Q: What surface does this nanobody cover on its target, the TIR domain of human interleukin-1 receptor accessory protein?

The target is: KEYDIYVSYARNAEEEEFVLLTLRGVLENEFGYKLCIFDRDSLPGGIVTDETLSFIQKSRRLLVVLSPNYVLQGTQALLELKAGLENMASRGNINVILVQYKAVKETKVKELKRAKTVLTVIKWKGEKSKYPQGRFWKQLQVAM

The starting nanobody is: EVQLVESGGGLVQPGGSLTLSCAASGFIFRFYSMAWYRQAPGKKRELVAGITFAGNTVYMDSVKGRFTISRDNAKNSVYLQMNSLRAEDTAVYYCATRIIRRDDPGYPITTLWGQGTLVTVSS

This is the structural model for those sequences.
């Protein structure tokens, strides 16, 4: 696989900062994973849906950064989640990992509801989670 | 405010050179892929060159060896060095990136285009 981890997240400022600075920083620089972040790895002007599916297929894992904004982002996040879950279920060739960045109230999105019942959710605890040798990062690496 | 501002276009003779610049603001530039597109009258906009956040480049066949895309993350800028210009390179050149539209809950990822800069290659 070309990438170790495709990161699916809400493209709001706070989530973007968490993903690009905190999560990427530790996963790439401390742990040596090769991340796929669509906005960084795709060239502008192409067809978003086709490129999204291609990058997910080239990745060993789909890492979903859950937040209330993730549910609100709608079609892009849903496309990413559906692609990850379908590839995991039908072929077992991708591992889906759920990281709760912020608590998500009950959702009517079927795919997310199902994912939360069958997959382990690894919770980000803010300041308590910032150290790369802490519990959050150990749990995340075990899920990899 | 997310913005892309192109500059450096102008009139040049065949065989000449130009450097296009694109200044970006309003996002964390170093983590985004950038591209130059061009559009000649009556033709579709086409990819000229692209550069990923990691510095990997791609070029359309007709410009390979003549054009060089580069980025300067300290200046939030992307450049297109155009050498050995030909009449068929005449076009409006656009800087592009994929950005997040935080006010659009449907498809928040879209292509942002600059206003364009005209390059005319003529004797």

A: The site spans helices and loops, including target Phe38 through Gly46, with Arg11, Leu20 and Gln76 among the surrounding residues. All structures and outcomes here are computed predictions, with no experimental confirmation.

Q: The first design changes binder Pro105 to Gly in CDR3. What happens?

A: The starting nanobody, our incumbent, cannot be placed reliably on the target, so its contacts are unknown. Predicted affinity stays about the same. Gly105 finds no consistent partner, and the edit is dropped.

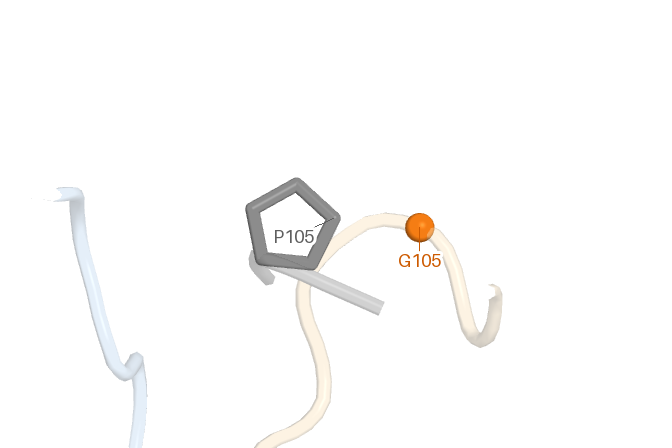
Pro105 to Gly, with the old binder overlaid on the new pose, shows the old side chain in gray and the new in orange, with no target residue (blue elsewhere) close enough to draw. The close-ups each come from a single predicted structure, whose polar contacts are dashed; some don't hold up in repeat predictions, and the text doesn't count them.

Q: What about binder Val58 to Met in CDR2?

A: Predicted binding is essentially unchanged. The placement remains uncertain, and valine stays.

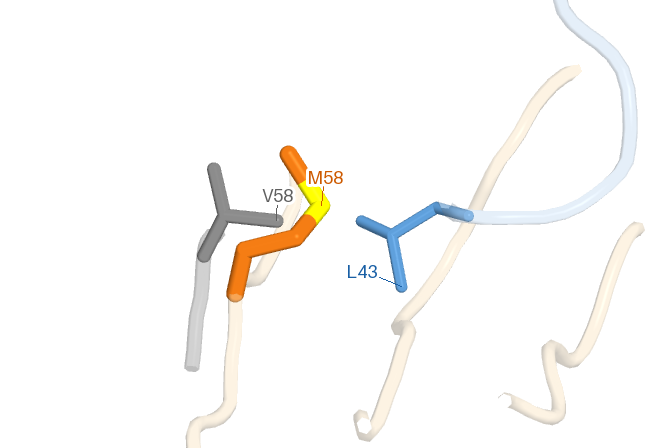
Val58 to Met appears beside target Leu43.

Q: And binder Ile109 to Leu in CDR3?

A: This too leaves predicted affinity about level. Moving the side chain's branch point does not settle the pose, and the incumbent stands.

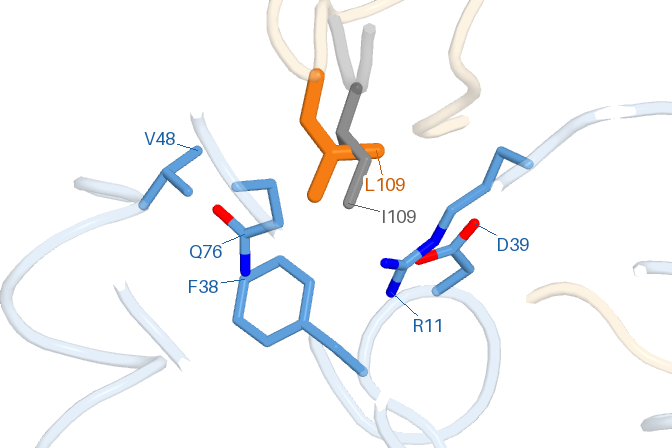
Ile109 to Leu is shown with target Arg11, Phe38, Asp39, Val48 and Gln76.

Q: Suppose binder Tyr32 to Lys, in CDR1, accompanies Ile109 to Leu?

A: The pair makes no appreciable difference to predicted binding. There is still no dependable pose to interpret, and neither edit is kept.

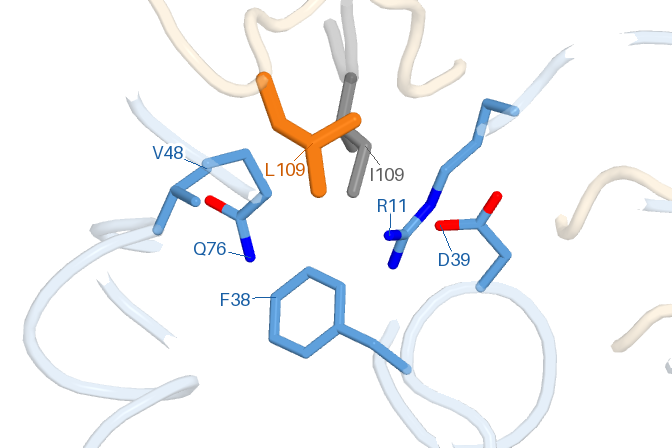
Ile109 to Leu, from the paired design, appears near target Arg11, Phe38 and Gln76.

Q: How about binder Ser33 to Glu in CDR1 with Thr52 to Tyr in CDR2?

A: Predicted affinity is lower. Both side chains grow and one gains a charge, but without a reliable pose the cause is unclear. Both edits are discarded.

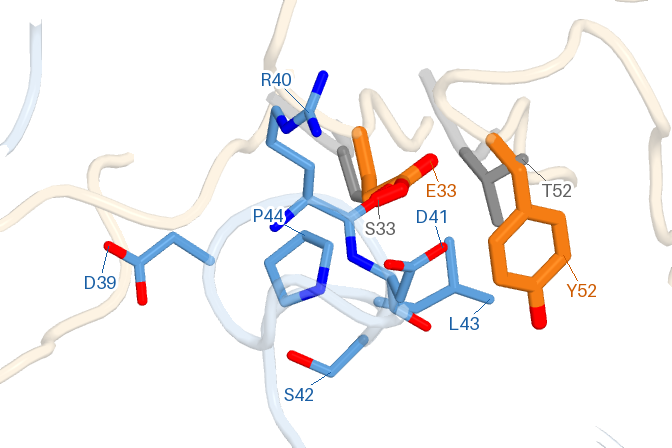
Ser33 to Glu and Thr52 to Tyr are drawn with target Asp39 through Pro44.

Q: What if binder Arg98 to His joins Ile109 to Leu, both in CDR3?

A: Neither old residue has known contacts. The pair is predicted to improve binding, and this design becomes the incumbent, now with a defined pose. His98 rests against target Phe38, Asp39, Ser42, Leu43 and Pro44, and hydrogen-bonds to the Ser42 backbone. Leu109 lies against target Arg11, Phe38 and Gln76.

Since Leu109 alone changes little, His98 appears to make the difference, though it may need the leucine. A compact ring that can hydrogen-bond plausibly fits this stretch better than a long, charged arginine.

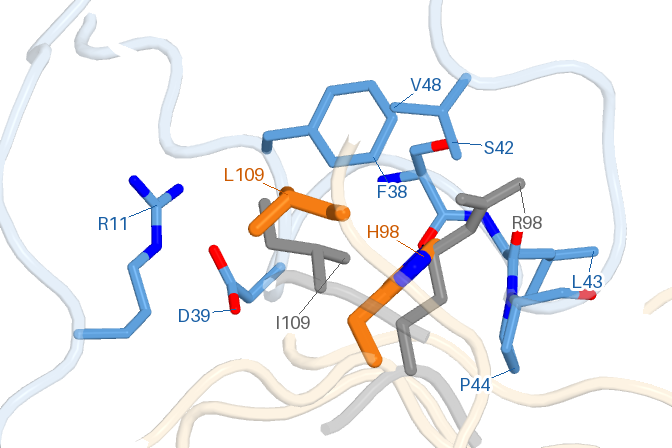
Arg98 to His and Ile109 to Leu appear with target residues including Arg11, Phe38, Ser42 and Pro44.

Q: From there, what does binder His98 to Ala do?

A: It removes the ring lying between target Phe38 and Pro44, and is predicted to impair binding. Ala98 still touches target Asp39 and Pro44 but loses Phe38, Leu43 and the Ser42 hydrogen bond. Binder Ile100 picks up contacts with target Phe38 and Asp39, apparently too little to compensate. His98 stays.

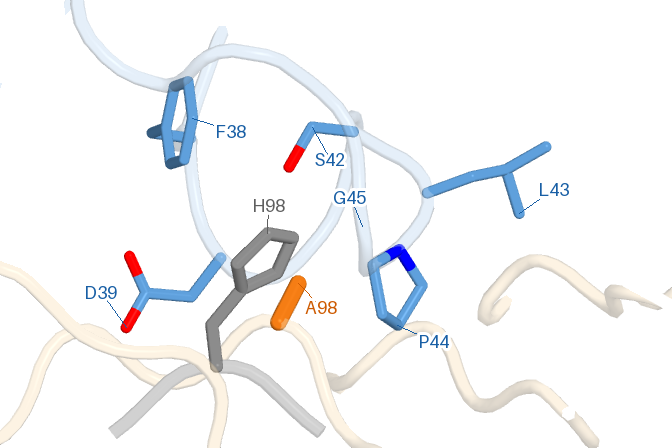
His98 to Ala is shown with target Phe38, Asp39 and Ser42 through Gly45.

Q: And binder Tyr32 to His?

A: In the incumbent, Tyr32 leans on target Glu16 and Asp39 and hydrogen-bonds to Glu16. With histidine, predicted affinity is lower and the pose becomes uncertain. The shorter ring may fail to span those acidic residues. The edit is set aside.

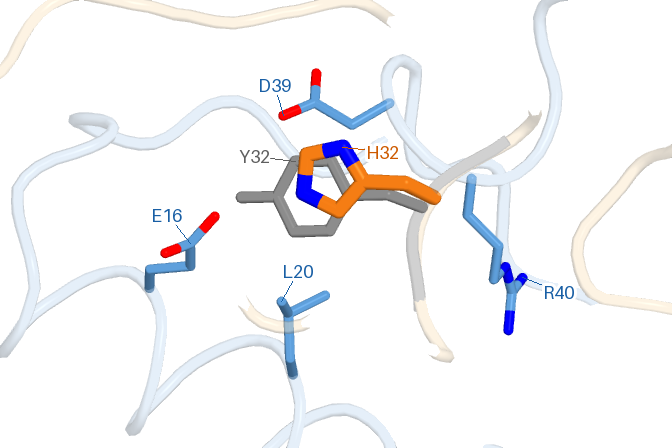
Tyr32 to His appears with target Glu16, Leu20, Asp39 and Arg40.

Q: What about binder Tyr32 to Phe together with Ala96 to Met in CDR3?

A: Tyr32 has its bond to target Glu16, while Ala96 sits against target Pro44. Predicted affinity is far lower, and no reliable pose remains. Losing the hydroxyl could matter, as could crowding the proline with methionine, but the two cannot be separated. Neither edit is kept.

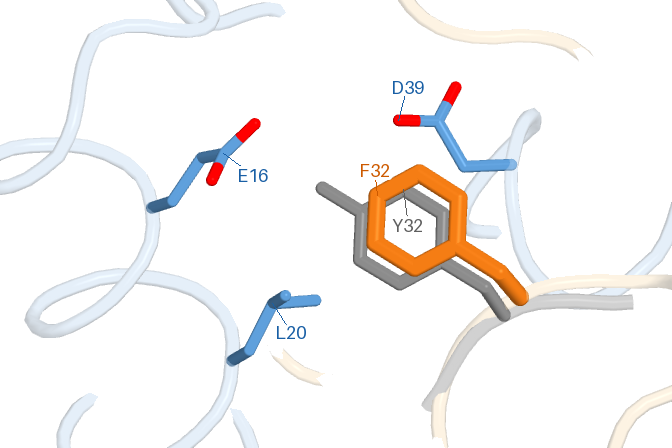
Tyr32 to Phe is drawn with target Glu16, Leu20 and Asp39.

Q: How does binder His98 to Leu fare?

A: The histidine supplies packing around target Phe38 and the bond to Ser42. Leucine is predicted to impair binding severely, and the nanobody loses its defined placement. Hydrophobic bulk seems a poor substitute for a flat, polar ring, so the incumbent holds.

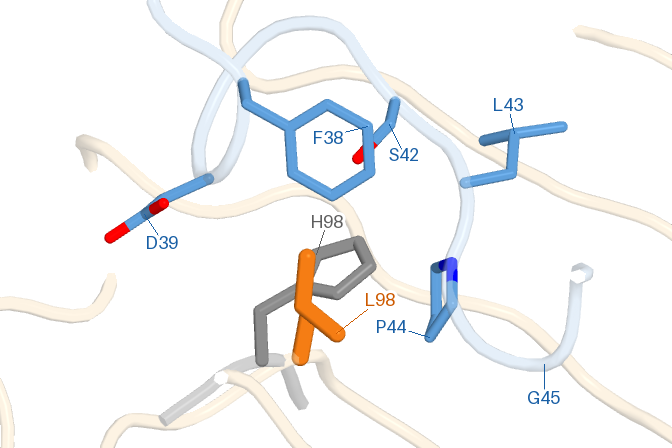
His98 to Leu appears with target Phe38, Asp39 and Ser42 through Gly45.

Q: What follows from binder Tyr32 to Lys with Ser33 to Ala?

A: Tyr32 contacts target Glu16 and Asp39. Ser33 touches target Leu43, hydrogen-bonds to the backbone of Arg40 and Ser42, and pairs its own backbone with that of Asp39. Predicted affinity is higher, and both edits enter the incumbent.

Lys32 forms a salt bridge with target Asp39. Ala33 gives up the hydroxyl's bonds but retains the backbone pairing and the Leu43 contact. Elsewhere, binder Phe53 gains a backbone bond with target Arg40, and framework Trp113 meets target Gly45, though binder Leu109 leaves target Arg11. Charge pairing and a smaller neighbour may seat CDR1 better, but neither edit can take sole credit. Lys32 brings no gain in the earlier design with Arg98 and Ser33, so context probably matters.

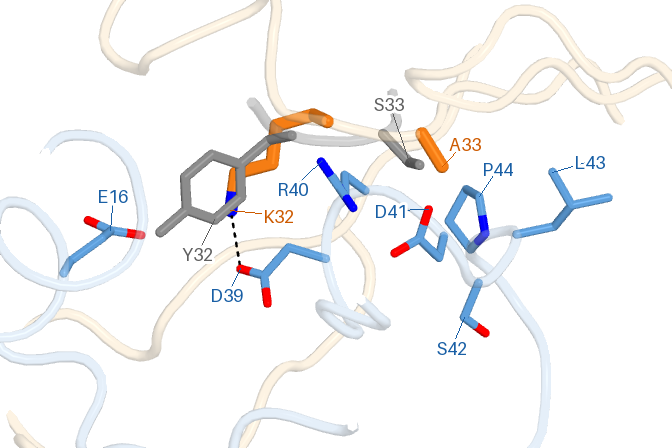
Tyr32 to Lys and Ser33 to Ala are shown with target Glu16 and Asp39 through Pro44.

Q: What about binder Thr97 to Val and Leu109 to Arg, both in CDR3?

A: Thr97 only grazes target Pro44, and Leu109 rests on target Phe38. This design is predicted to impair binding greatly. Val97 remains marginal. Arg109 makes salt bridges with target Asp39 and Glu80, but both it and binder Lys32 lie near the positive target Arg11. Binder Thr111 and Trp113 also lose their packing against target Gly45. Repulsion and lost packing may outweigh the new bridges, and both edits are dropped.

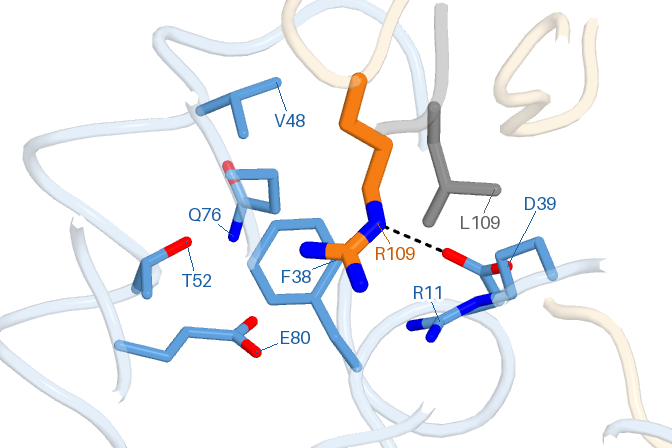
Leu109 to Arg appears with target residues including Arg11, Phe38, Asp39 and Glu80.

Q: And binder Ala33 to Ser with His98 to Tyr?

A: Ala33 holds target Asp39 and Leu43, while His98 bonds to target Ser42. Predicted affinity is much lower, with no trustworthy pose, so the incumbent remains. Serine is compatible with a defined pose in an earlier incumbent, which casts suspicion on the larger tyrosine, although this design does not isolate it.

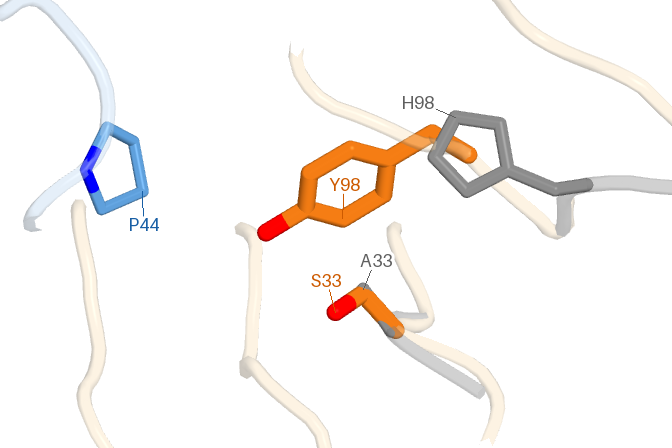
Ala33 to Ser and His98 to Tyr are drawn with target Pro44, the old binder overlaid on the new pose.

Q: What happens with binder Lys32 to Trp and Leu109 to Trp?

A: The lysine pairs with target Asp39, and the leucine touches target Phe38. Together the edits are predicted to impair binding. Trp109 spreads across target Arg11, Phe38, Asp39, Val48 and Gln76, but Trp32 merely brushes target Glu16, Asp39 and Arg40. The broader packing may not repay the lost salt bridge. Neither is adopted.

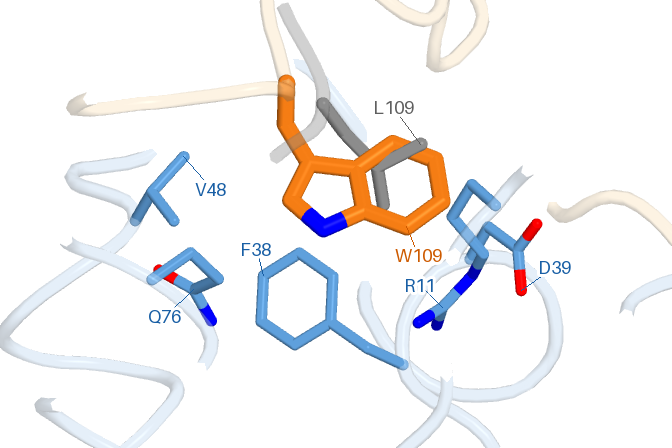
Leu109 to Trp is shown with target Arg11, Phe38, Asp39, Val48 and Gln76.

Q: How about binder Thr111 to Leu in CDR3?

A: Thr111 sits against target Gly45 and hydrogen-bonds to its backbone. With leucine, predicted affinity is far lower. Leu111 touches target Pro44 and Gly45 but has no hydroxyl for that bond. CDR3 gains contacts at target Gly74 and Thr75, while binder Lys32 and His98 lose packing against target Asp39. The bulkier residue probably shifts the central interface, and threonine stays.

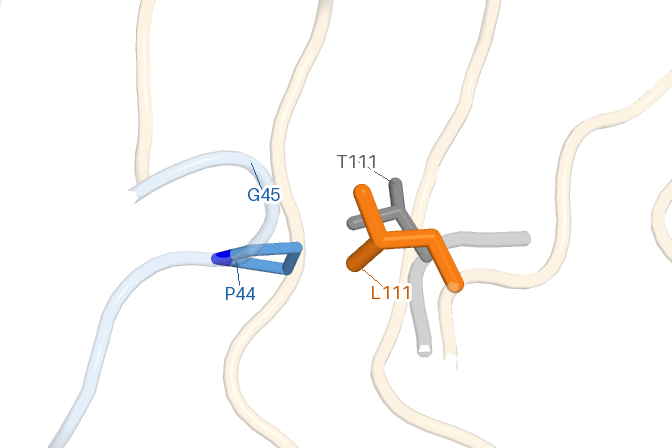
Thr111 to Leu appears beside target Pro44 and Gly45.

Q: And binder Phe53 to Tyr in CDR2?

A: Phe53 lies against target Arg40, and their backbones share a hydrogen bond. The edit is predicted to improve binding and is carried forward. Tyr53 keeps the same contacts, while binder Arg102 gains a bond to the backbone of target Arg11 and binder Leu109 touches that arginine again. The added hydroxyl has no evident partner, so the local contacts do not explain the gain.

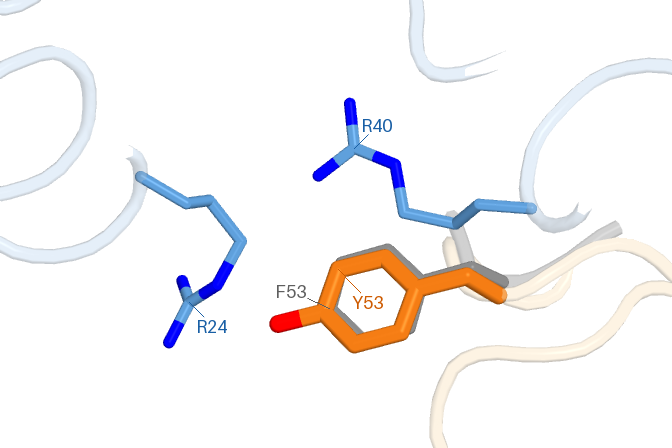
Phe53 to Tyr is drawn with target Arg24 and Arg40.

Q: Which design is best overall?

A: The incumbent now carries Tyr32 to Lys, Ser33 to Ala, Phe53 to Tyr, Arg98 to His and Ile109 to Leu. Its predicted affinity is far higher than the starting nanobody's, and its interface is modelled with confidence.

Its sequence is: EVQLVESGGGLVQPGGSLTLSCAASGFIFRFKAMAWYRQAPGKKRELVAGITYAGNTVYMDSVKGRFTISRDNAKNSVYLQMNSLRAEDTAVYYCATHIIRRDDPGYPLTTLWGQGTLVTVSS

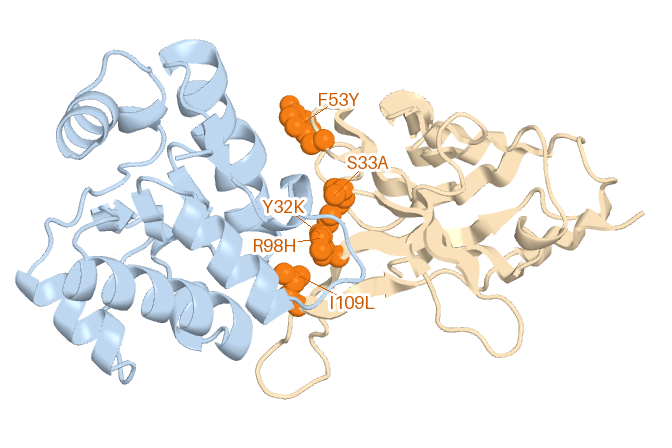
The whole complex shows the target in pale blue and the binder in pale orange, with side chains that differ from the start as orange spheres.

Q: What does this target want from a binder?

A: The predictions favor a close fit along target Phe38 through Gly45, with hydrogen bonds to its backbone. The clearest preferences are binder His98, a compact polar ring reaching target Ser42, and binder Thr111, a small hydroxyl-bearing residue at target Gly45.

They also favor binder Lys32 with Ala33 beside target Asp39, binder Tyr53 against target Arg40, and, alongside His98, an uncharged Leu109 on target Phe38. Binder Phe31 covers target Leu20 and Leu21, and framework Tyr37 bonds to the backbone of target Pro44, though no edit tests either.

They disfavor aliphatic replacements at binder positions 98 and 111 and histidine at 32. Less certainly, since these edits come in pairs, they argue against extra bulk at binder positions 96 and 98 and positive charge near target Arg11. Added contacts elsewhere are not expected to help when the central fit is lost.